Biochemist: A phenylalanine on a helix marks the site for this nanobody on proteasome assembly chaperone 1 (psmG1) from Dictyostelium discoideum.

The target sequence is MFGFEIQPVRSRNWEIEEEEDQEVVSVEIPKPSISFVNDNYKLEFNNNNDTPFNIIVSTNGSPSIFVKGCFESNQFDEIADISYSDIKPLKTTNTNTVLNNKCTVYRHKIEKSMIFITVQYDLPSERCFGFTELVLNTFKNVSQVLVLDKILNTHYLSQNYTHPIPPFTRAIFNSLFKNDYSLTPLESSNIIENLSASFLTICQVKYIPACSILNLYESHLNIESVQSFTPIVKSIYPQLFNNSSLKQEDITSQFKLMINALNKRNDKGMYM

The starting nanobody is QVQLQESGGGLVQPGGSLRLSCAASGFKFSFYWMSWVRQAPGEGREWVSTINSDSGSTYYADSVKGRFTIARDNVKNTLYLLMDSLKSDDTAVYYCARYSSSGWPMDFWGQGTQVTVSS

Predicted starting complex, target first:
Amino acid sequence: MFGFEIQPVRSRNWEIEEEEDQEVVSVEIPKPSISFVNDNYKLEFNNNNDTPFNIIVSTNGSPSIFVKGCFESNQFDEIADISYSDIKPLKTTNTNTVLNNKCTVYRHKIEKSMIFITVQYDLPSERCFGFTELVLNTFKNVSQVLVLDKILNTHYLSQNYTHPIPPFTRAIFNSLFKNDYSLTPLESSNIIENLSASFLTICQVKYIPACSILNLYESHLNIESVQSFTPIVKSIYPQLFNNSSLKQEDITSQFKLMINALNKRNDKGMYM
Amino acid sequence: QVQLQESGGGLVQPGGSLRLSCAASGFKFSFYWMSWVRQAPGEGREWVSTINSDSGSTYYADSVKGRFTIARDNVKNTLYLLMDSLKSDDTAVYYCARYSSSGWPMDFWGQGTQVTVSS
């Protein structure tokens, strides 16, 4: 029994799709492209290979802050960039490594089956299938996908009329993912959307175990929101933490720096 | 409004073939991934097959691989399921379903068409 229908979830695009019923849209959905940093990676991943990959996808905001601050850059090789022709990269500084408008693919130097994809631009919902399809067609032998994502607290629906105090996490996973990690499932009335939804859907039809970890947060990001990913990722992939030379103080300082940059932008406008 | 209308079901003997069709209207069909899902008497819904928006990728449940073929015609806004080598276990109501543009789960379903395989 294929089971991704057992949890009814409403689409955020419901009202938009109703309006599109009465209108023909001729504009094509932009497609992503992947550019490898050298031809050796391009050849390795374009050929069939037997090495199963574990992919961690972090979306913009607290998930990518977690990845960028929790893991030392010298543990990873940057191997590719996933881009759209209409999304311009931004230059980063020593004080702002989070607002770069890029999607970078990393491979762990020691755990070579581990791929990180830090998506540091916001994707409209209609692009998420194409993005996910590119990723899963590029890495043909995938054993598991973990999506680190977020949901704004005001969009969260509690099952019992109680409202847990953010920050906290919820998990949603396909029927192939075994929850041996005591993850708290997302309540069935909640919307899953964007990259979490597209990865779970495509992974299900490709028979890939997949899980999304959703950080539920207030509009002003705090360090506890970012830190909430640590015990979960450590439980699922403890090997990522075995050889880190980073002190907790350094990790905390990097989180605070990136959070401040993101909150400064949010104070001037819409959520990132 | 979004409409999905299945047709082509019927009674067939084991080893026979059927072609199901699903006429889609009220949305930009070529933008959406589409699926066939079936429900046997007394059971939950079972995913059968999925096709991406431009027919570049197709996916099948293990129970139907090699026997069923999913296809779409984006000019006619029609989804198809060609079923060969039918077995009694294939007896079910077959539904055409659309994936939401934000992903999972499927957000619109047709009325279904009955397929009965019996000797």

How do they meet?

Structural biologist: All structures and outcomes here are computed, with no measured affinities behind them. Numbering the nanobody sequentially, its Trp33 and Tyr99 lie against that phenylalanine, target Phe129. Its Trp47, Thr50 and Tyr59 gather around target Val205, while Trp104 in its CDR3 loop reaches target Ile172 and Ile192. Each mutant is compared with the template, the best design so far.

Biochemist: Is binding diminished in the Tyr59→Trp mutant?

Structural biologist: Yes, predicted binding falls sharply. Tyr59 in CDR2 rests against target Val205 and Lys206, and with tryptophan the nanobody has no reliable placement. The larger ring may not fit there.

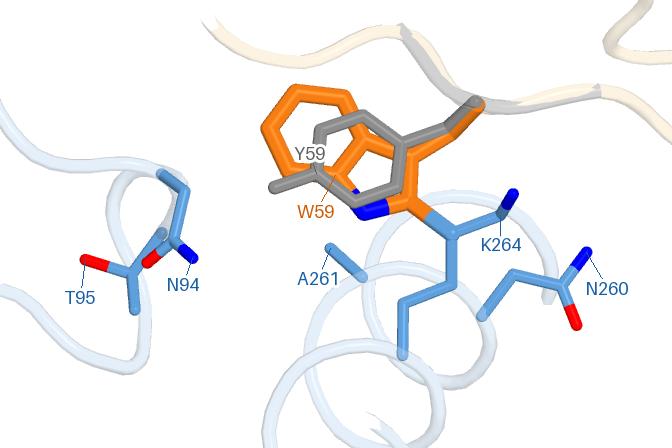
Tyr59→Trp, with the old binder overlaid on the new pose, shows the old side chain in gray, the new in orange, and target residues including Asn94, Thr95 and Asn260 in blue. Here and below, any dashes link polar atoms that lie close in one sampled model; some don't hold up in repeat predictions, and the text doesn't count them.

Biochemist: Does Lys28→Ser improve binding?

Structural biologist: No, it is predicted to be roughly neutral, so it isn't kept. This CDR1 position trades contact with target Val25 for a hydrogen bond to the backbone of target Val24. The pose shifts, bringing binder Val2 and Gly26 to the target's acidic N-terminal stretch, while binder Trp104 loses target Leu200. The gains and losses may cancel.

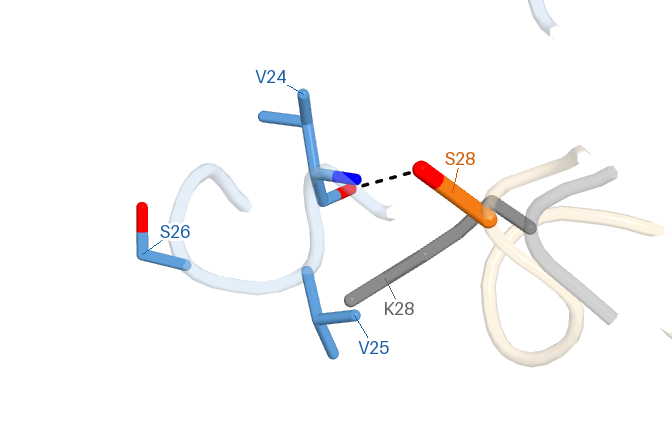
Lys28→Ser is shown beside target Val24, Val25 and Ser26.

Biochemist: Is Lys28→Thr an upgrade over the template?

Structural biologist: Yes, it's a predicted upgrade and becomes the template. Threonine gives up target Val25 without finding a lasting partner, the pose shifts, and binder Trp104 again loses target Leu200. These contacts don't explain the gain.

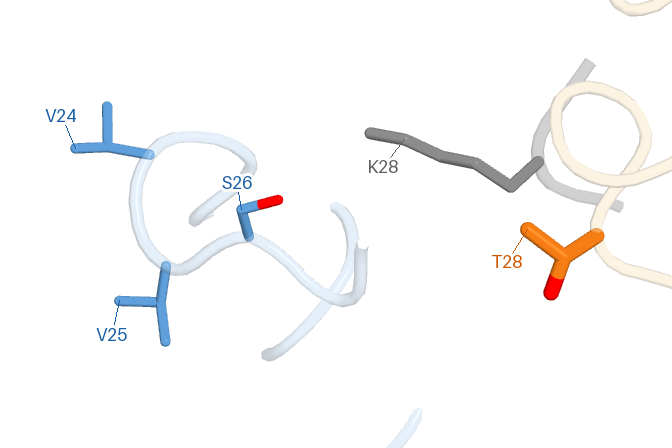
Lys28→Thr is shown with target Val24, Val25 and Ser26.

Biochemist: Does Tyr99→Phe diminish binding?

Structural biologist: Yes, greatly, in the prediction. Tyr99 in CDR3 sits against target Phe129 and Thr201, and the mutant finds no convincing pose. Only the hydroxyl is removed, which suggests that this position needs a polar tip on its ring.

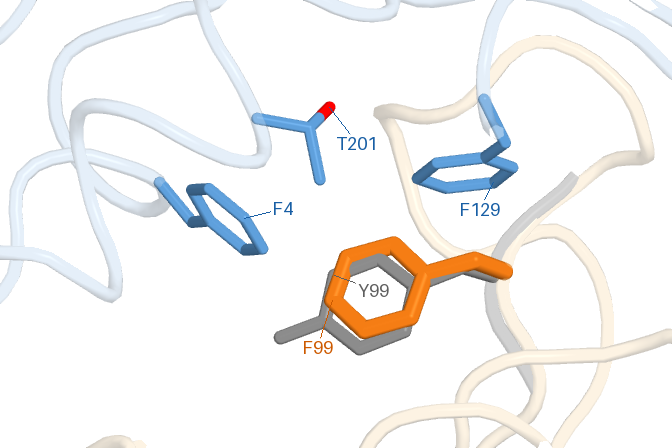
Tyr99→Phe is overlaid near target Phe4, Phe129 and Thr201.

Biochemist: Does Pro105→Asp improve binding?

Structural biologist: No, computed binding is far worse. Binder Pro105 has no stable target contact in this template, yet aspartate leaves the docking uncertain. Proline may hold CDR3 in shape, or a charge may be unwelcome beside binder Trp104.

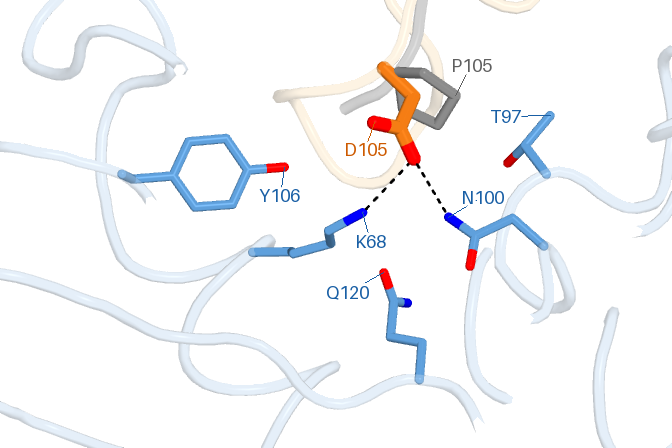
Pro105→Asp is overlaid on the new pose, with target Lys68, Thr97 and Tyr106 among the residues drawn.

Biochemist: Is Asn52→Asp an upgrade?

Structural biologist: No, it's a large predicted downgrade. Asn52 in CDR2 hydrogen-bonds to target Glu133, and the mutant has no dependable pose. Aspartate replaces a hydrogen-bond donor with a negative charge, which probably repels the glutamate.

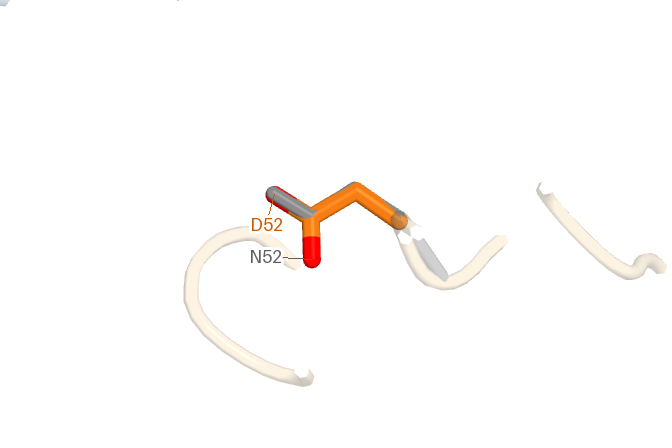
Asn52→Asp is overlaid on the new pose, with no target residue close enough to draw.

Biochemist: Is binding diminished with Trp104→Lys?

Structural biologist: Yes, it is expected to drop steeply. In this template, binder Trp104 nestles against target Ile192 and Ala197, whereas lysine yields no credible complex. A flexible, charged chain is presumably a poor substitute for a broad ring on that nonpolar patch.

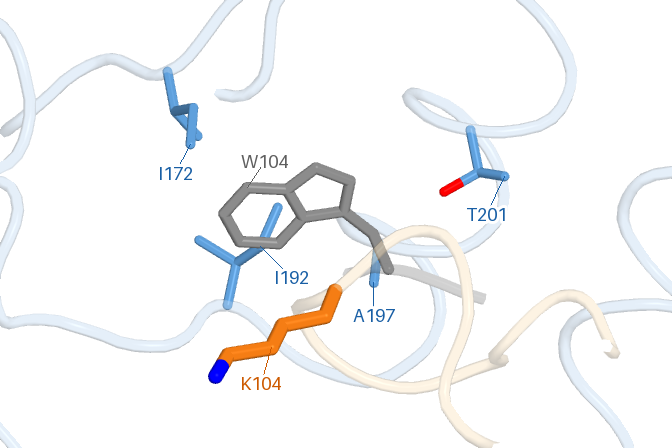
Trp104→Lys is shown with target Ile172, Ile192, Ala197 and Thr201.

Biochemist: Does Phe31→Arg + Ser101→Lys + Phe108→Tyr improve binding?

Structural biologist: Yes, predicted binding improves, and all three enter the template. Binder Arg31 keeps the contact with target Ile29 and adds a hydrogen bond to the backbone of target Val27. Binder Lys101 exchanges serine's hydrogen bond to target Ser125 for packing against that residue and neighbouring Glu126, whose charge may suit it. Binder Ser102 gains target Cys128, while position 108 has no steady partner before or after. No single replacement can take the credit.

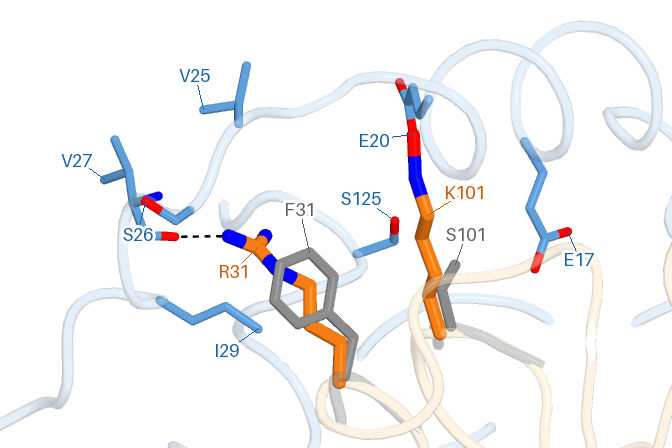
Ser101→Lys + Phe31→Arg is overlaid near target residues including Val27, Ile29 and Ser125.

Biochemist: Is Thr28→Arg + Pro105→Trp an upgrade?

Structural biologist: No, it's modelled as a severe downgrade. Binder Thr28 has no regular partner, and binder Pro105 only grazes target Ile191. The mutant cannot be placed with confidence. Losing proline's rigidity may matter, but either replacement could be responsible.

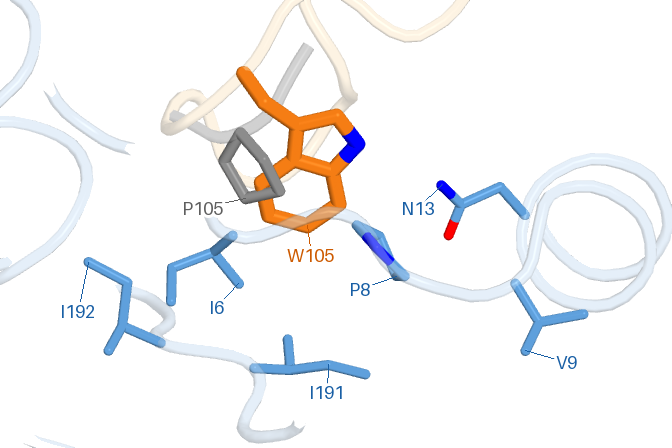
Pro105→Trp is shown with target residues including Ile6, Ile191 and Ile192.

Biochemist: Is binding diminished in the Ser100→Asn + Pro105→Val mutant?

Structural biologist: Yes, the predicted loss is large. Binder Ser100 and Pro105 merely brush target Phe129 and Ile191, respectively, yet no trustworthy pose remains. Altered CDR3 shape is a plausible cause, though the two effects can't be separated.

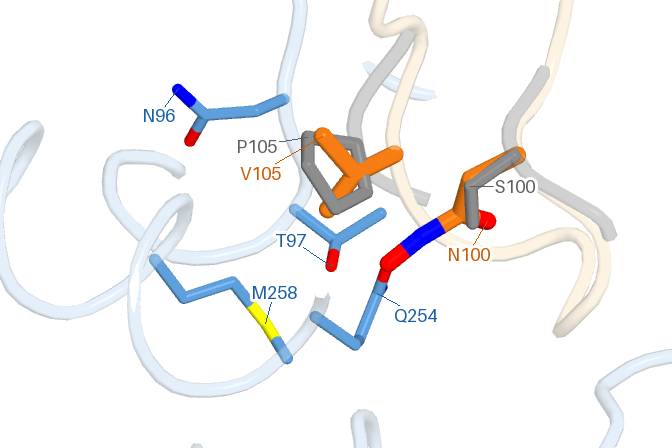
Ser100→Asn + Pro105→Val is overlaid on the new pose near target Asn96, Thr97, Gln254 and Met258.

Biochemist: Does Arg31→Phe + Asn52→Val + Tyr108→Phe improve binding?

Structural biologist: No, it makes predicted binding much worse. The nanobody sits differently, with none of the three new side chains steadily engaged. Position 31 loses target Val27 and Ile29, and position 52 loses its hydrogen bond to target Glu133, which valine's side chain cannot make. That may contribute, but the two reversions could too.

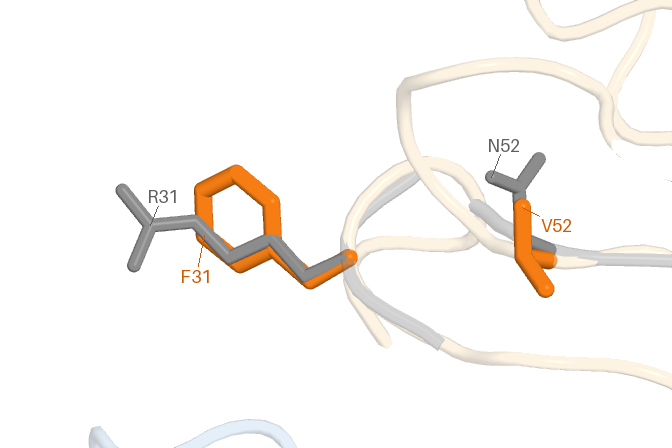
Arg31→Phe + Asn52→Val is overlaid on the new pose, with no target residue within drawing range.

Biochemist: Is Ser100→Val an upgrade over the template?

Structural biologist: Yes, it's a large predicted upgrade and is carried forward. Binder Ser100 only skims target Phe129, and valine has no persistent contact, but the nanobody adopts a different pose. Its Trp47, Thr50 and Tyr59 now meet target Phe129, and its Ser102 pairs backbone to backbone with target Ile192. The branched valine may act indirectly, by favoring another CDR3 conformation.

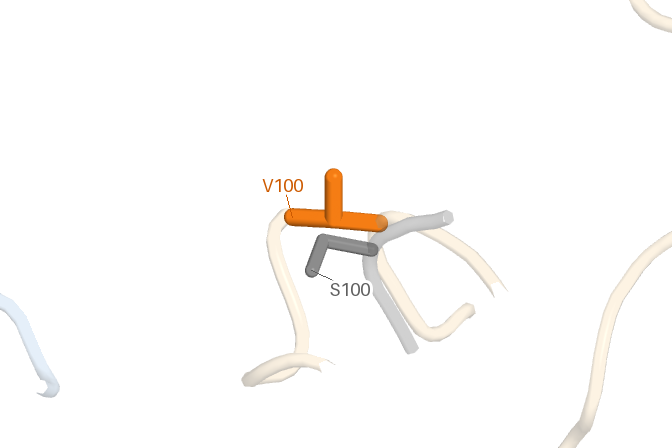
Ser100→Val is overlaid on the new pose, with no target residue near enough to show.

Biochemist: Does Ser55→His + Lys101→Thr + Ser102→Asp diminish binding?

Structural biologist: Probably, by the prediction, so the template stays. The pose shifts, and binder position 55 loses a faint contact with target Phe4. Where binder Lys101 leans on target Ser188, threonine only brushes that loop. Binder Asp102 keeps both the contact with target Ile191 and the backbone bond to target Ile192. Looser packing at 101 might contribute, but that replacement isn't isolated.

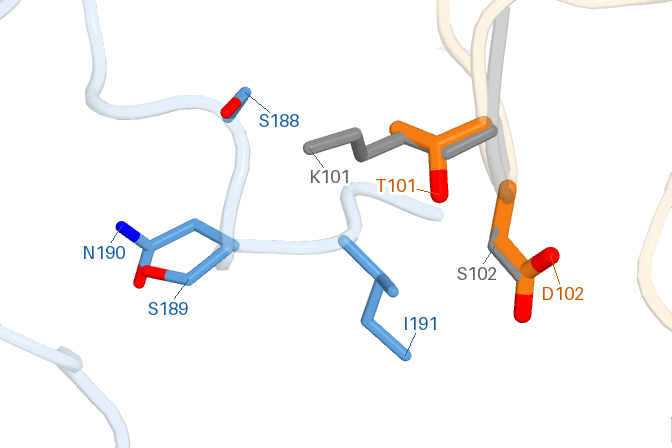
Lys101→Thr + Ser102→Asp is shown beside target Ser188, Ser189, Asn190 and Ile191.

Biochemist: Does Thr50→Tyr improve binding?

Structural biologist: No, modelled binding is far worse. Thr50 in CDR2 lies against target Phe129, and tyrosine leaves no well-defined complex. There is probably too little room for its ring.

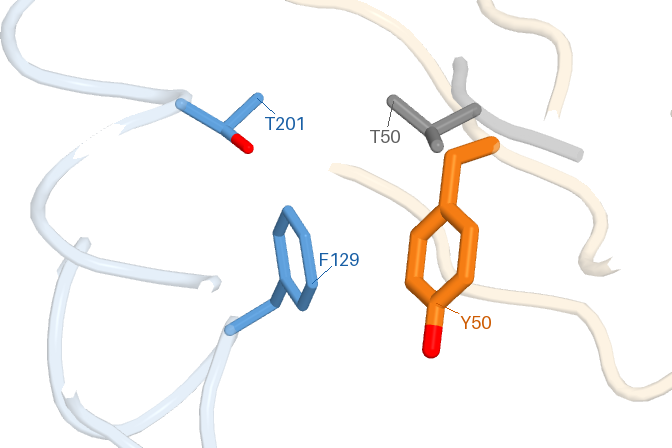
Thr50→Tyr is shown with target Phe129 and Thr201.

Biochemist: Which design comes out best overall?

Structural biologist: The one carrying Lys28→Thr + Phe31→Arg + Ser100→Val + Ser101→Lys + Phe108→Tyr. It is predicted to bind far better than the start, with a confidently modelled interface.

Its sequence is QVQLQESGGGLVQPGGSLRLSCAASGFTFSRYWMSWVRQAPGEGREWVSTINSDSGSTYYADSVKGRFTIARDNVKNTLYLLMDSLKSDDTAVYYCARYVKSGWPMDYWGQGTQVTVSS

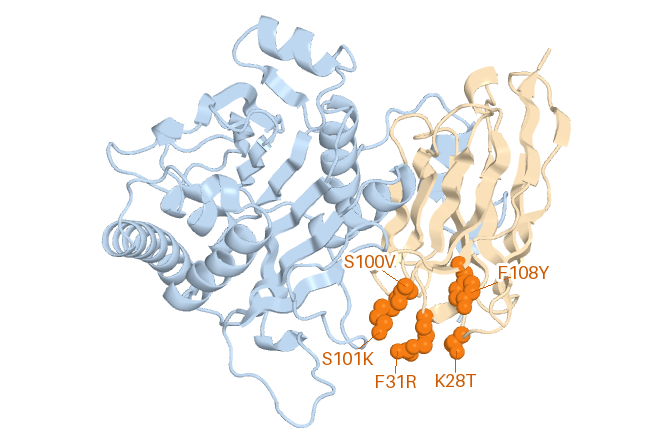
The whole final complex shows the target in pale blue and the binder in pale orange, with side chains that differ from the start as orange spheres.

Biochemist: So what does this target want from a binder?

Structural biologist: On the target's helices, the predictions favor aromatic and compact side chains. Binder Trp47, Thr50 and Tyr59 cover target Phe129, binder Trp33 meets target Ala197, and binder Val37 and Trp47 meet target Val205. Polar links complete that face: binder Tyr99 hydrogen-bonds to target Thr201, binder Arg45 bonds to target Tyr207 and the nearby backbone, and binder Asp62 forms a salt bridge with target Lys31.

Along the target loop from Leu186 to Ile192, they favor a CDR3 with a broad ring at 104, backbone pairing at 102 and proline at 105, now against target Ile172 and Asn174. They also prefer valine at 100 and threonine at 28, though neither makes steady contact.

They disfavor bulkier rings at binder positions 50 and 59, lysine at 104, aspartate at 52 or 105, and losing the hydroxyl at 99. Except for position 50, those cautions come from templates that precede the Val100 pose.